The binder covers a patch of a bacterial putative endonuclease where beta strands run beside a helix. The strands offer exposed backbone and a mix of small and aromatic side chains, while the helix presents leucines next to positively charged lysines.

The target sequence is: MKIISMESPASNPYFVYILECADGTLYVGSTNDLKKRLKAHNGELPGGARYTSGRRPVQVRYAEECTGRGAALTREHELKKLSRANKLDLLSVRK

The binder is a nanobody (VHH) that starts as: EVQLVESGGGLVQAGGSLRLSCVASGITISKIMIAWYRQPPGNERDWVATIYDDMTNYADSVKGRFTVSRDNAKNTLYLQMNSLEPEDTATYYCWDIFNKIWGQGTLVTVSS

Computed backbone of the complex, before any changes:
Amino acid sequence: MKIISMESPASNPYFVYILECADGTLYVGSTNDLKKRLKAHNGELPGGARYTSGRRPVQVRYAEECTGRGAALTREHELKKLSRANKLDLLSVRK
Amino acid sequence: EVQLVESGGGLVQAGGSLRLSCVASGITISKIMIAWYRQPPGNERDWVATIYDDMTNYADSVKGRFTVSRDNAKNTLYLQMNSLEPEDTATYYCWDIFNKIWGQGTLVTVSS
């Protein structure tokens, strides 16, 4: 157990997201800074991913706030296990 | 109590223009990631455009013809649609990606 204390109460949320790439494929990721991460995926900043760099432009189709890094990683793993059809069902949410 | 209400739909001839509005209440539109989607008759909803802070993205099928913008004072998102084609016929929805809220939709019909 470590850390830590109140002096670093990062209240920034974590996000899990699904991108649609230019070739129509889907990419699942997580981040604590969604705007910066999306710019990186599209090559506007360093730190993107090899998969998305060859398939730009990418756009976010789904995003979900999580209560911390652990929750986001667990949720990312869950979403990565979904079939393409089930991922698309998430993107087509009805009222 | 978050609501998104679309308006501005109607019948327009091919080649024409139309501006859709999406008025938000219960949230501040400048602080969310929000998108336009459209649902052609008998089809699934397709992504059109997204705006988040100063970032905008467009589907290839509308790039160069459609422009998303917002007026923070009116808490309103806009979709300016130019050079409309019959394939743009659809019900247009705005979608708050973070809060998972759809508007009710506004119908756009493009006649040839």
């Amino acid at each position: 157990m470590k850390i830590i204390s109140m002096e670093s109460p990062a209240s920034n949320p974590y996000f899990v997201y699904i991108l649609e790439c230019a070739d129509g494929t889907l990419y699942v990721g997580s981040t604590n800074d969604l705007k910066k991460r999306l710019k990186a995926h599209n090559g506007e900043l360093p730190g993107g991913a090899r998969y998305t760099s060859g398939r730009r432009p990418v756009q976010v189709r789904y995003a979900e706030e999580c209560t911390g890094r652990g929750a986001a990683l667990t949720r990312e793993h869950e979403l990565k296990k979904l079939s393409r059809a089930n991922k698309l069902d998430l993107l087509s949410v009805r009222k | 109590e978050v609501q998104l209400v679309e308006s501005g739909g109607g019948l327009v001839q091919a080649g024409g223009s139309l501006r859709l509005s999406c008025v938000a209440s219960g949230i501040t539109i400048s602080k969310i990631m929000i998108a336009w989607y459209r649902q052609p008759p008998g089809n699934e909803r397709d992504w059109v455009a997204t705006i988040y802070d100063d970032m905008t993205n467009y589907a290839d099928s509308v790039k160069g013809r459609f422009t998303v913008s917002r007026d923070n004072a009116k808490n309103t998102l806009y979709l300016q649609m130019n050079s409309l084609e019959p394939e743009d016929t659809a019900t247009y929805y705005c979608w708050d990606i973070f809060n998972k809220i759809w508007g009710q939709g506004t119908l756009v019909t493009v006649s040839s």

Numbering runs sequentially along each chain, with no antibody scheme. Every structure and binding outcome here comes from computation, and none has been measured.

In the starting model, the nanobody's CDR2 loop meets the helix: Y52 and M55 lie against target L34 and L38 respectively, while D53 and D54 pair with the target's lysines. In CDR3, I97, F98 and K100 gather around target A63 on the strands. CDR1 contributes M33, and the framework adds Y37 and W47. Each mutant is made from the best design so far, which I call the current lead.

I97->T, in CDR3, is predicted to be harmful. The isoleucine rests against target Y62 and A63, and with threonine the nanobody cannot be placed reliably. Threonine keeps the branched shape but is smaller and more polar, so lost hydrophobic contact is a likely cause. The starting design remains the current lead.

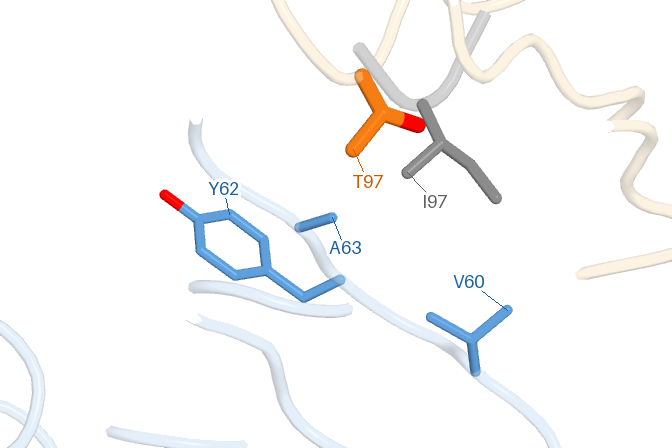
I97->T beside target V60, Y62 and A63, with the old side chain in gray, the new one in orange and target residues in blue. Here and below, any dashes link polar atoms that lie close in one sampled model; only those that persist from model to model count as bonds in the text.

With D53->P in CDR2 and F98->M in CDR3, predicted binding is much weaker. D53 forms a salt bridge with target K35, and F98 nestles against target F15, L34 and A63. The mutant has no dependable binding geometry. Proline removes a charge and constrains the loop, while methionine gives up a flat ring, and either could be responsible.

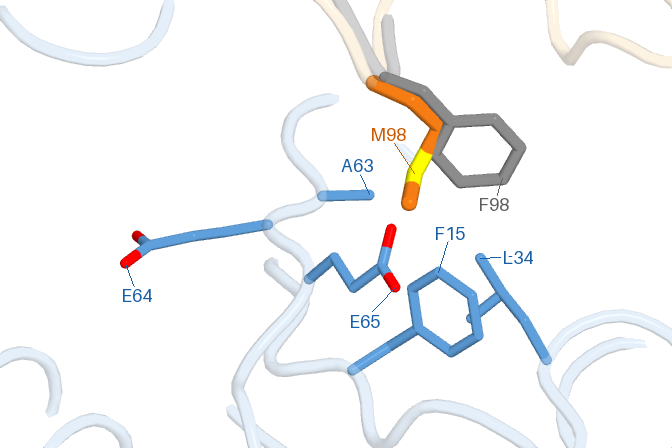
F98->M, laid onto the earlier design's pose, near target F15, L34 and A63.

I97->M is predicted to be helpful. Methionine keeps the contacts with target Y62 and A63 and also reaches target R61, probably because it is longer and more flexible while still nonpolar. The whole pose shifts: binder M33 picks up target A63, and binder Y37 trades its hydrogen bond to target R61 for one to the backbone of target L91. This mutant becomes the current lead.

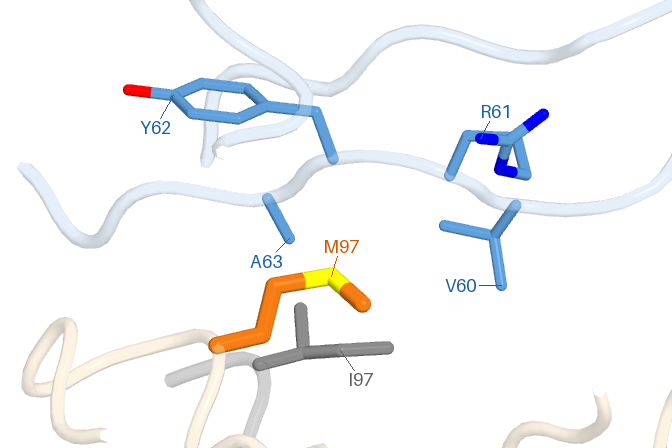
I97->M alongside target V60, R61, Y62 and A63.

Predicted binding is far weaker after F98->N. In the current lead, the phenylalanine ring lies against target F15 and L34. A small polar amide is presumably a poor partner for those greasy side chains, and no credible complex emerges.

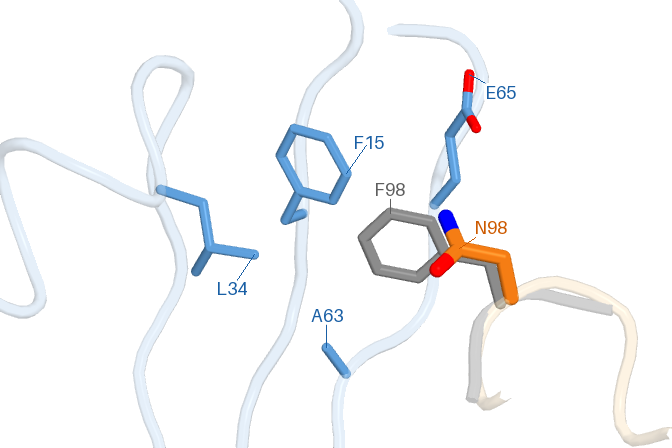
F98->N, superimposed on the earlier design's pose, with target F15, L34, A63 and E65.

F98->W is predicted to be very harmful. Tryptophan could in principle offer target F15 and L34 an aromatic face as phenylalanine does, yet the model finds no settled placement. The larger double ring may simply not fit the available space.

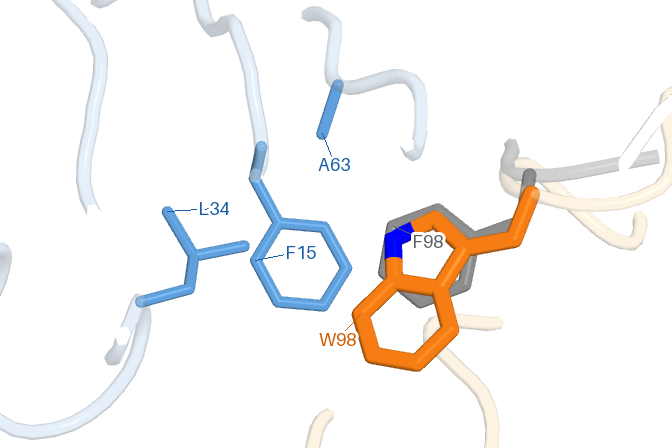
F98->W next to target F15, L34 and A63.

The F98->I mutant has much weaker predicted binding. Its position on the target is too uncertain to read contacts from. Isoleucine is hydrophobic, but it is short and branches near the backbone, which suggests that covering target F15 and L34 takes a particular shape as well as nonpolar character.

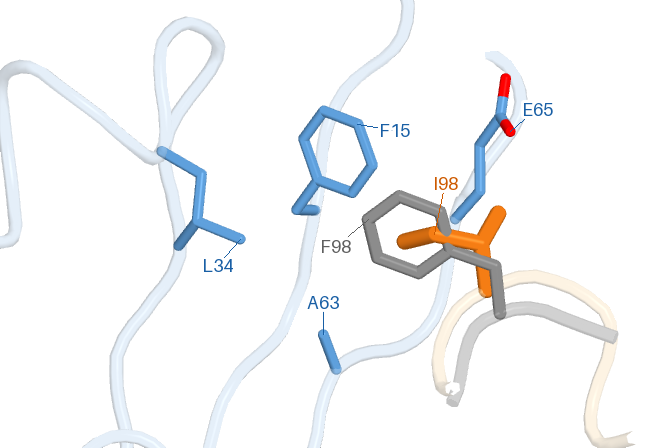
F98->I among target F15, L34, A63 and E65.

Combining D53->Y with W95->Y in CDR3 is predicted to be harmful. Tyrosine at 53 still leans on target K35 but cannot replace the salt bridge. Neither residue at 95 makes lasting contact with the target, although nearby binder M97 loses touch with target A63. The missing charge is a plausible cause, but an indirect effect from position 95 is also possible.

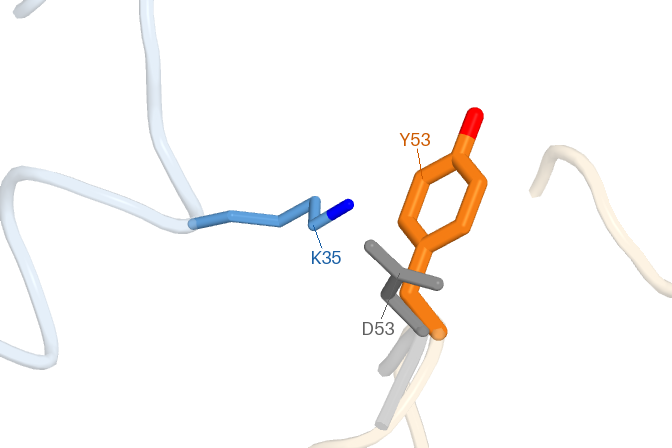
D53->Y beside target K35.

M97->T together with K100->H gives weaker predicted binding. T97 keeps target Y62, lets go of target R61 and hydrogen bonds to the backbone of target A63. K100 had bonded to that backbone, whereas H100 contacts and hydrogen bonds to target Y62. Elsewhere, binder W95 gains target Y62 and L91, and binder D54 loses its salt bridge to target K39. The new interactions apparently fail to repay the losses, though the two mutations cannot be judged separately.

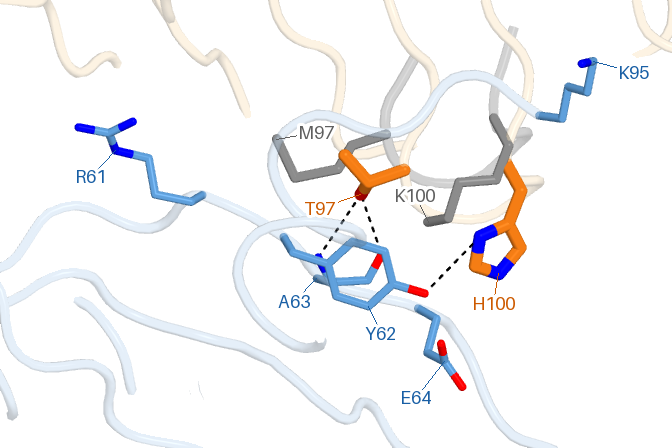
M97->T and K100->H with target R61, Y62, A63, E64 and K95.

M97->N is predicted to be strongly harmful. Methionine spans target R61, Y62 and A63, while the asparagine mutant yields no trustworthy arrangement. Along with the threonine results, this suggests that short polar side chains serve this stretch of strand poorly.

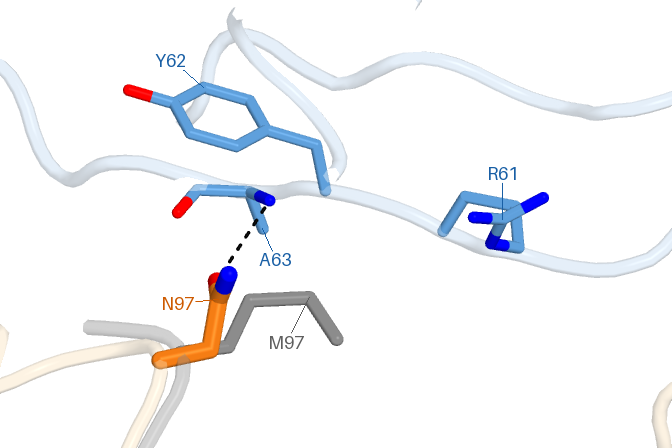
M97->N against target R61, Y62 and A63.

With D54->I in CDR2, predicted binding becomes far weaker. The aspartate pairs with target K39, and the mutant cannot be positioned with confidence. Isoleucine has no charge to offer the lysine, and it may also suit the loop's turn less well.

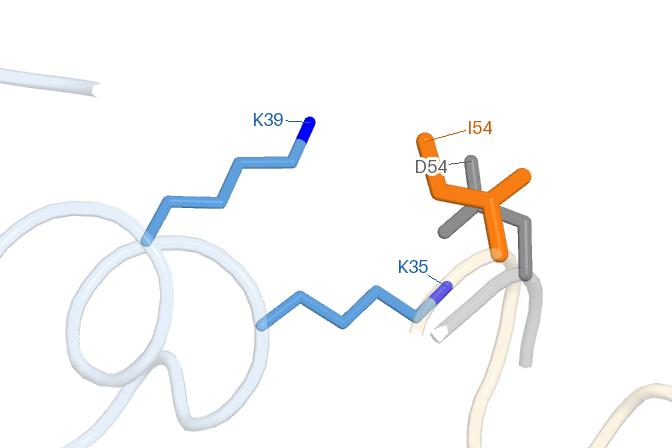
D54->I near target K35 and K39.

M55->I, in CDR2, makes predicted binding stronger. Both side chains sit against target K35, L38 and K39, but binder N57 now adds a hydrogen bond to the backbone of target V60. The more rigid isoleucine may seat the loop better against the helix. The current lead now carries I55 and M97.

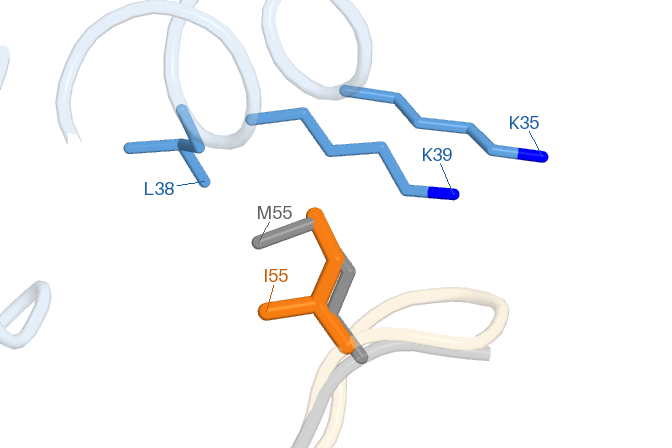
M55->I alongside target K35, L38 and K39.

G26->I in CDR1, paired with I55->R, is predicted to be very harmful. G26 has no persistent target contact, whereas I55 lies among target K35, L38 and K39. No reliable complex is found. Arginine between two lysines would be expected to cause repulsion, although replacing a flexible glycine could also disturb CDR1.

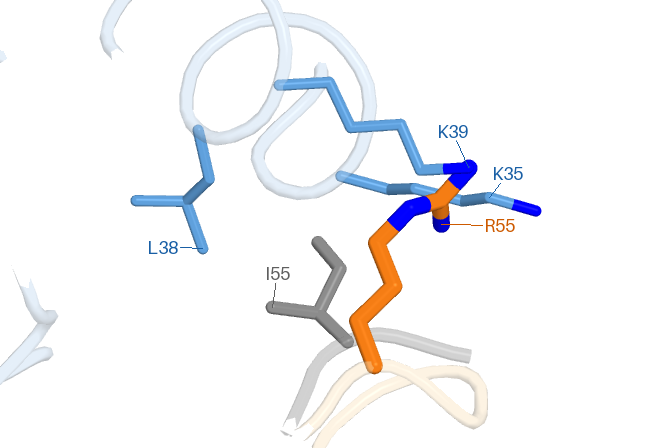
I55->R, overlaid on the earlier design's pose, with target K35, L38 and K39.

Predicted binding is weaker with I29->V in CDR1 plus I55->M. Position 29 has no stable hold on the target before or after. Methionine touches the same helix residues as isoleucine, but the hydrogen bond from binder N57 to target V60 disappears, while binder K100 regains one to the backbone of target A63. This agrees with the earlier comparison at 55, though the valine may contribute.

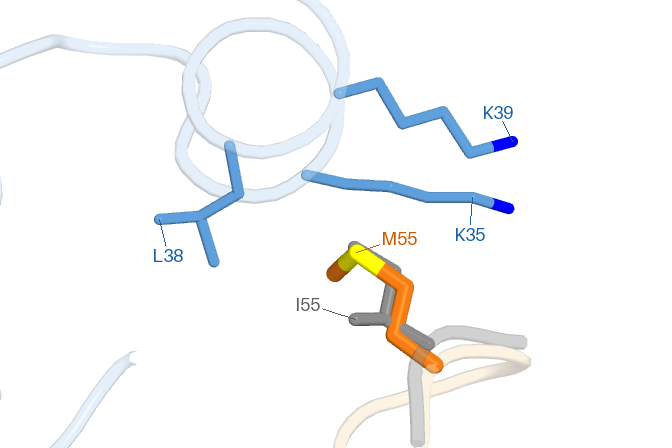
I55->M next to target K35, L38 and K39.

G26->P is predicted to be harmless, leaving things about where they were. Neither glycine nor proline engages the target consistently, which probably explains why such a different residue is tolerated. With nothing gained, the current lead keeps its glycine.

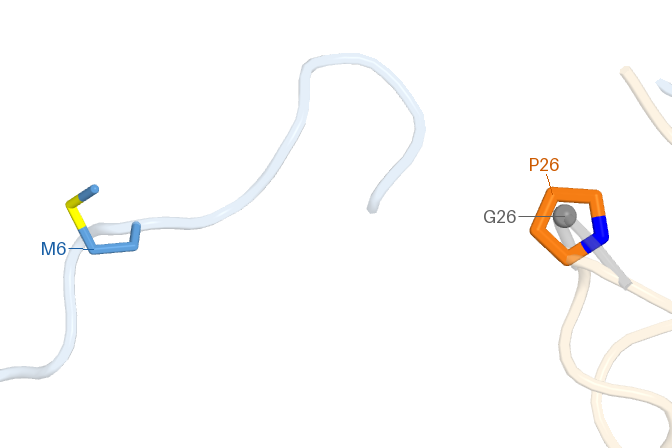
G26->P shown with target M6.

The mutant carrying K31->F in CDR1 and M97->F has much weaker predicted binding. K31 has no regular partner on the target, and F31 only grazes target E7. F97 retains target R61 and Y62 but loses A63, and binder F98 comes away from target L34. A rigid ring at 97 may crowd its neighbour, but the effect of F31 cannot be separated out.

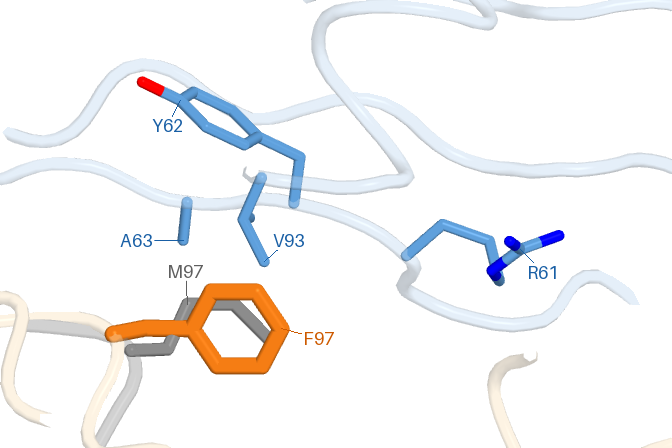
M97->F among target R61, Y62, A63 and V93.

F98->Y is predicted to be severely harmful. In the current lead, F98 contacts target F15, L34 and E65, and adding just a hydroxyl leaves the binding mode unresolved. That group may lack room, or become buried without a good hydrogen bond partner.

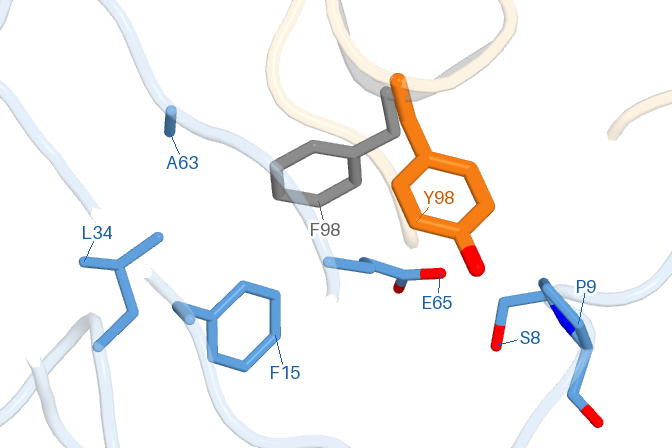
F98->Y, placed on the earlier design's pose, near target F15, L34, A63 and E65.

After K100->F, predicted binding is far weaker. The lysine only brushes target Y62, A63 and E64 in the current lead, yet the mutant has no convincing placement. Such light contacts do not explain so large an effect. The positive charge may matter near the target's glutamates, or phenylalanine may reshape CDR3.

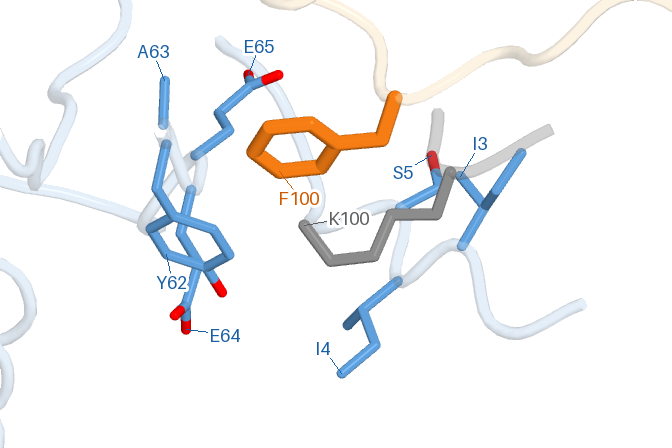
K100->F with target I3, I4, S5 and Y62 through E65.

I29->L in CDR1 and T50->L in CDR2 are together predicted to be helpful. Position 29 still makes no sustained target contact. T50 only skims target V60, whereas L50 settles against it, and binder Y37 gains contact with target S92. Better hydrophobic packing on the valine is an appealing explanation, but neither mutation is tested alone. Both enter the current lead.

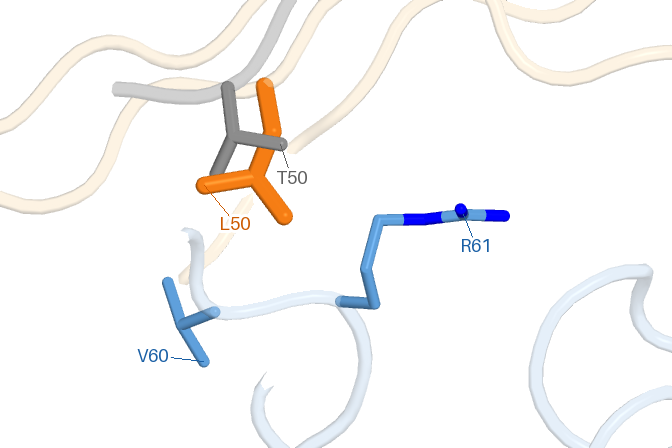
T50->L beside target V60 and R61.

Y52->H with Y58->H, both in CDR2, leaves predicted binding much weaker. Y52 covers target L34 and K35, and Y58 hydrogen bonds through its backbone to target Q59. The mutant gives no clear docking arrangement. Histidine could still make a backbone bond, so suspicion falls on the smaller, more polar ring at 52, but either change could be responsible.

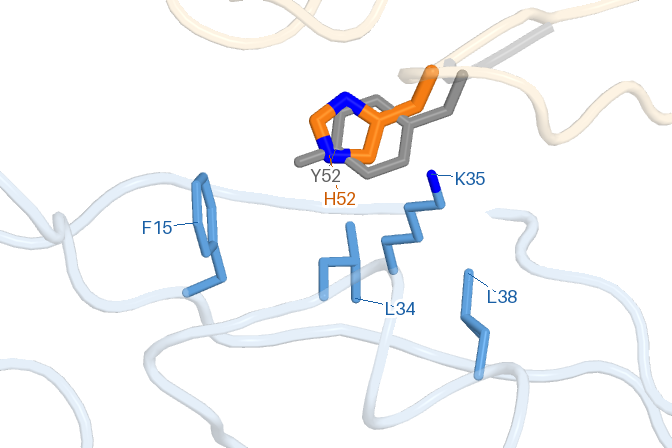
Y52->H near target F15, L34, K35 and L38.

The best design overall carries I29->L, T50->L, M55->I and I97->M. Its predicted binding is far stronger than that of the starting nanobody, and its interface is modelled with confidence.

Its sequence is: EVQLVESGGGLVQAGGSLRLSCVASGITLSKIMIAWYRQPPGNERDWVALIYDDITNYADSVKGRFTVSRDNAKNTLYLQMNSLEPEDTATYYCWDMFNKIWGQGTLVTVSS

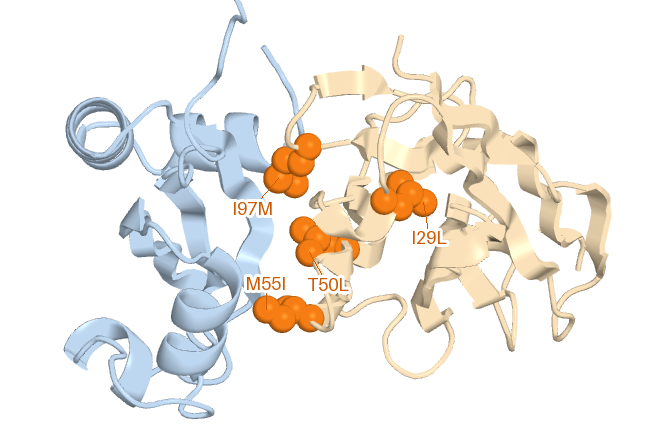
The whole final complex, with the target in pale blue, the binder in pale orange and side chains that differ from the start as orange spheres.

For this target, the predictions favor closely fitted nonpolar side chains over the strands. Binder position 98, which ends up against target F15, A63 and E65, wants phenylalanine: asparagine, isoleucine, tryptophan and tyrosine each do far worse. Position 97, over target Y62 and A63, does best with methionine among the residues tried. Binder M33 and L50 cover target V60, although the leucine's benefit is seen only together with L29.

On the helix, the predictions favor hydrophobic contact bordered by negative charge. Binder Y52 and I55 cover target L34 and L38, while binder D53 and D54 pair with target K35 and K39. Around this core, binder N57 and Y58 hydrogen bond to target V60 and Q59, and binder W47 rests on target R61. Binder Y37, E44, W95 and W102 hold the target's L91 to R94 stretch, though none of these outer positions is tested alone.

The changes to avoid, by these predictions, are replacing F98, putting a short polar residue at 97, and swapping D54 or K100 for a hydrophobic one. Paired mutations also cast doubt on losing the acid at 53, and on arginine at 55, phenylalanine at 97 and histidine at 52. What the models favor is modest adjustment of aliphatic shape, with the central aromatic rings and the surrounding charges left in place.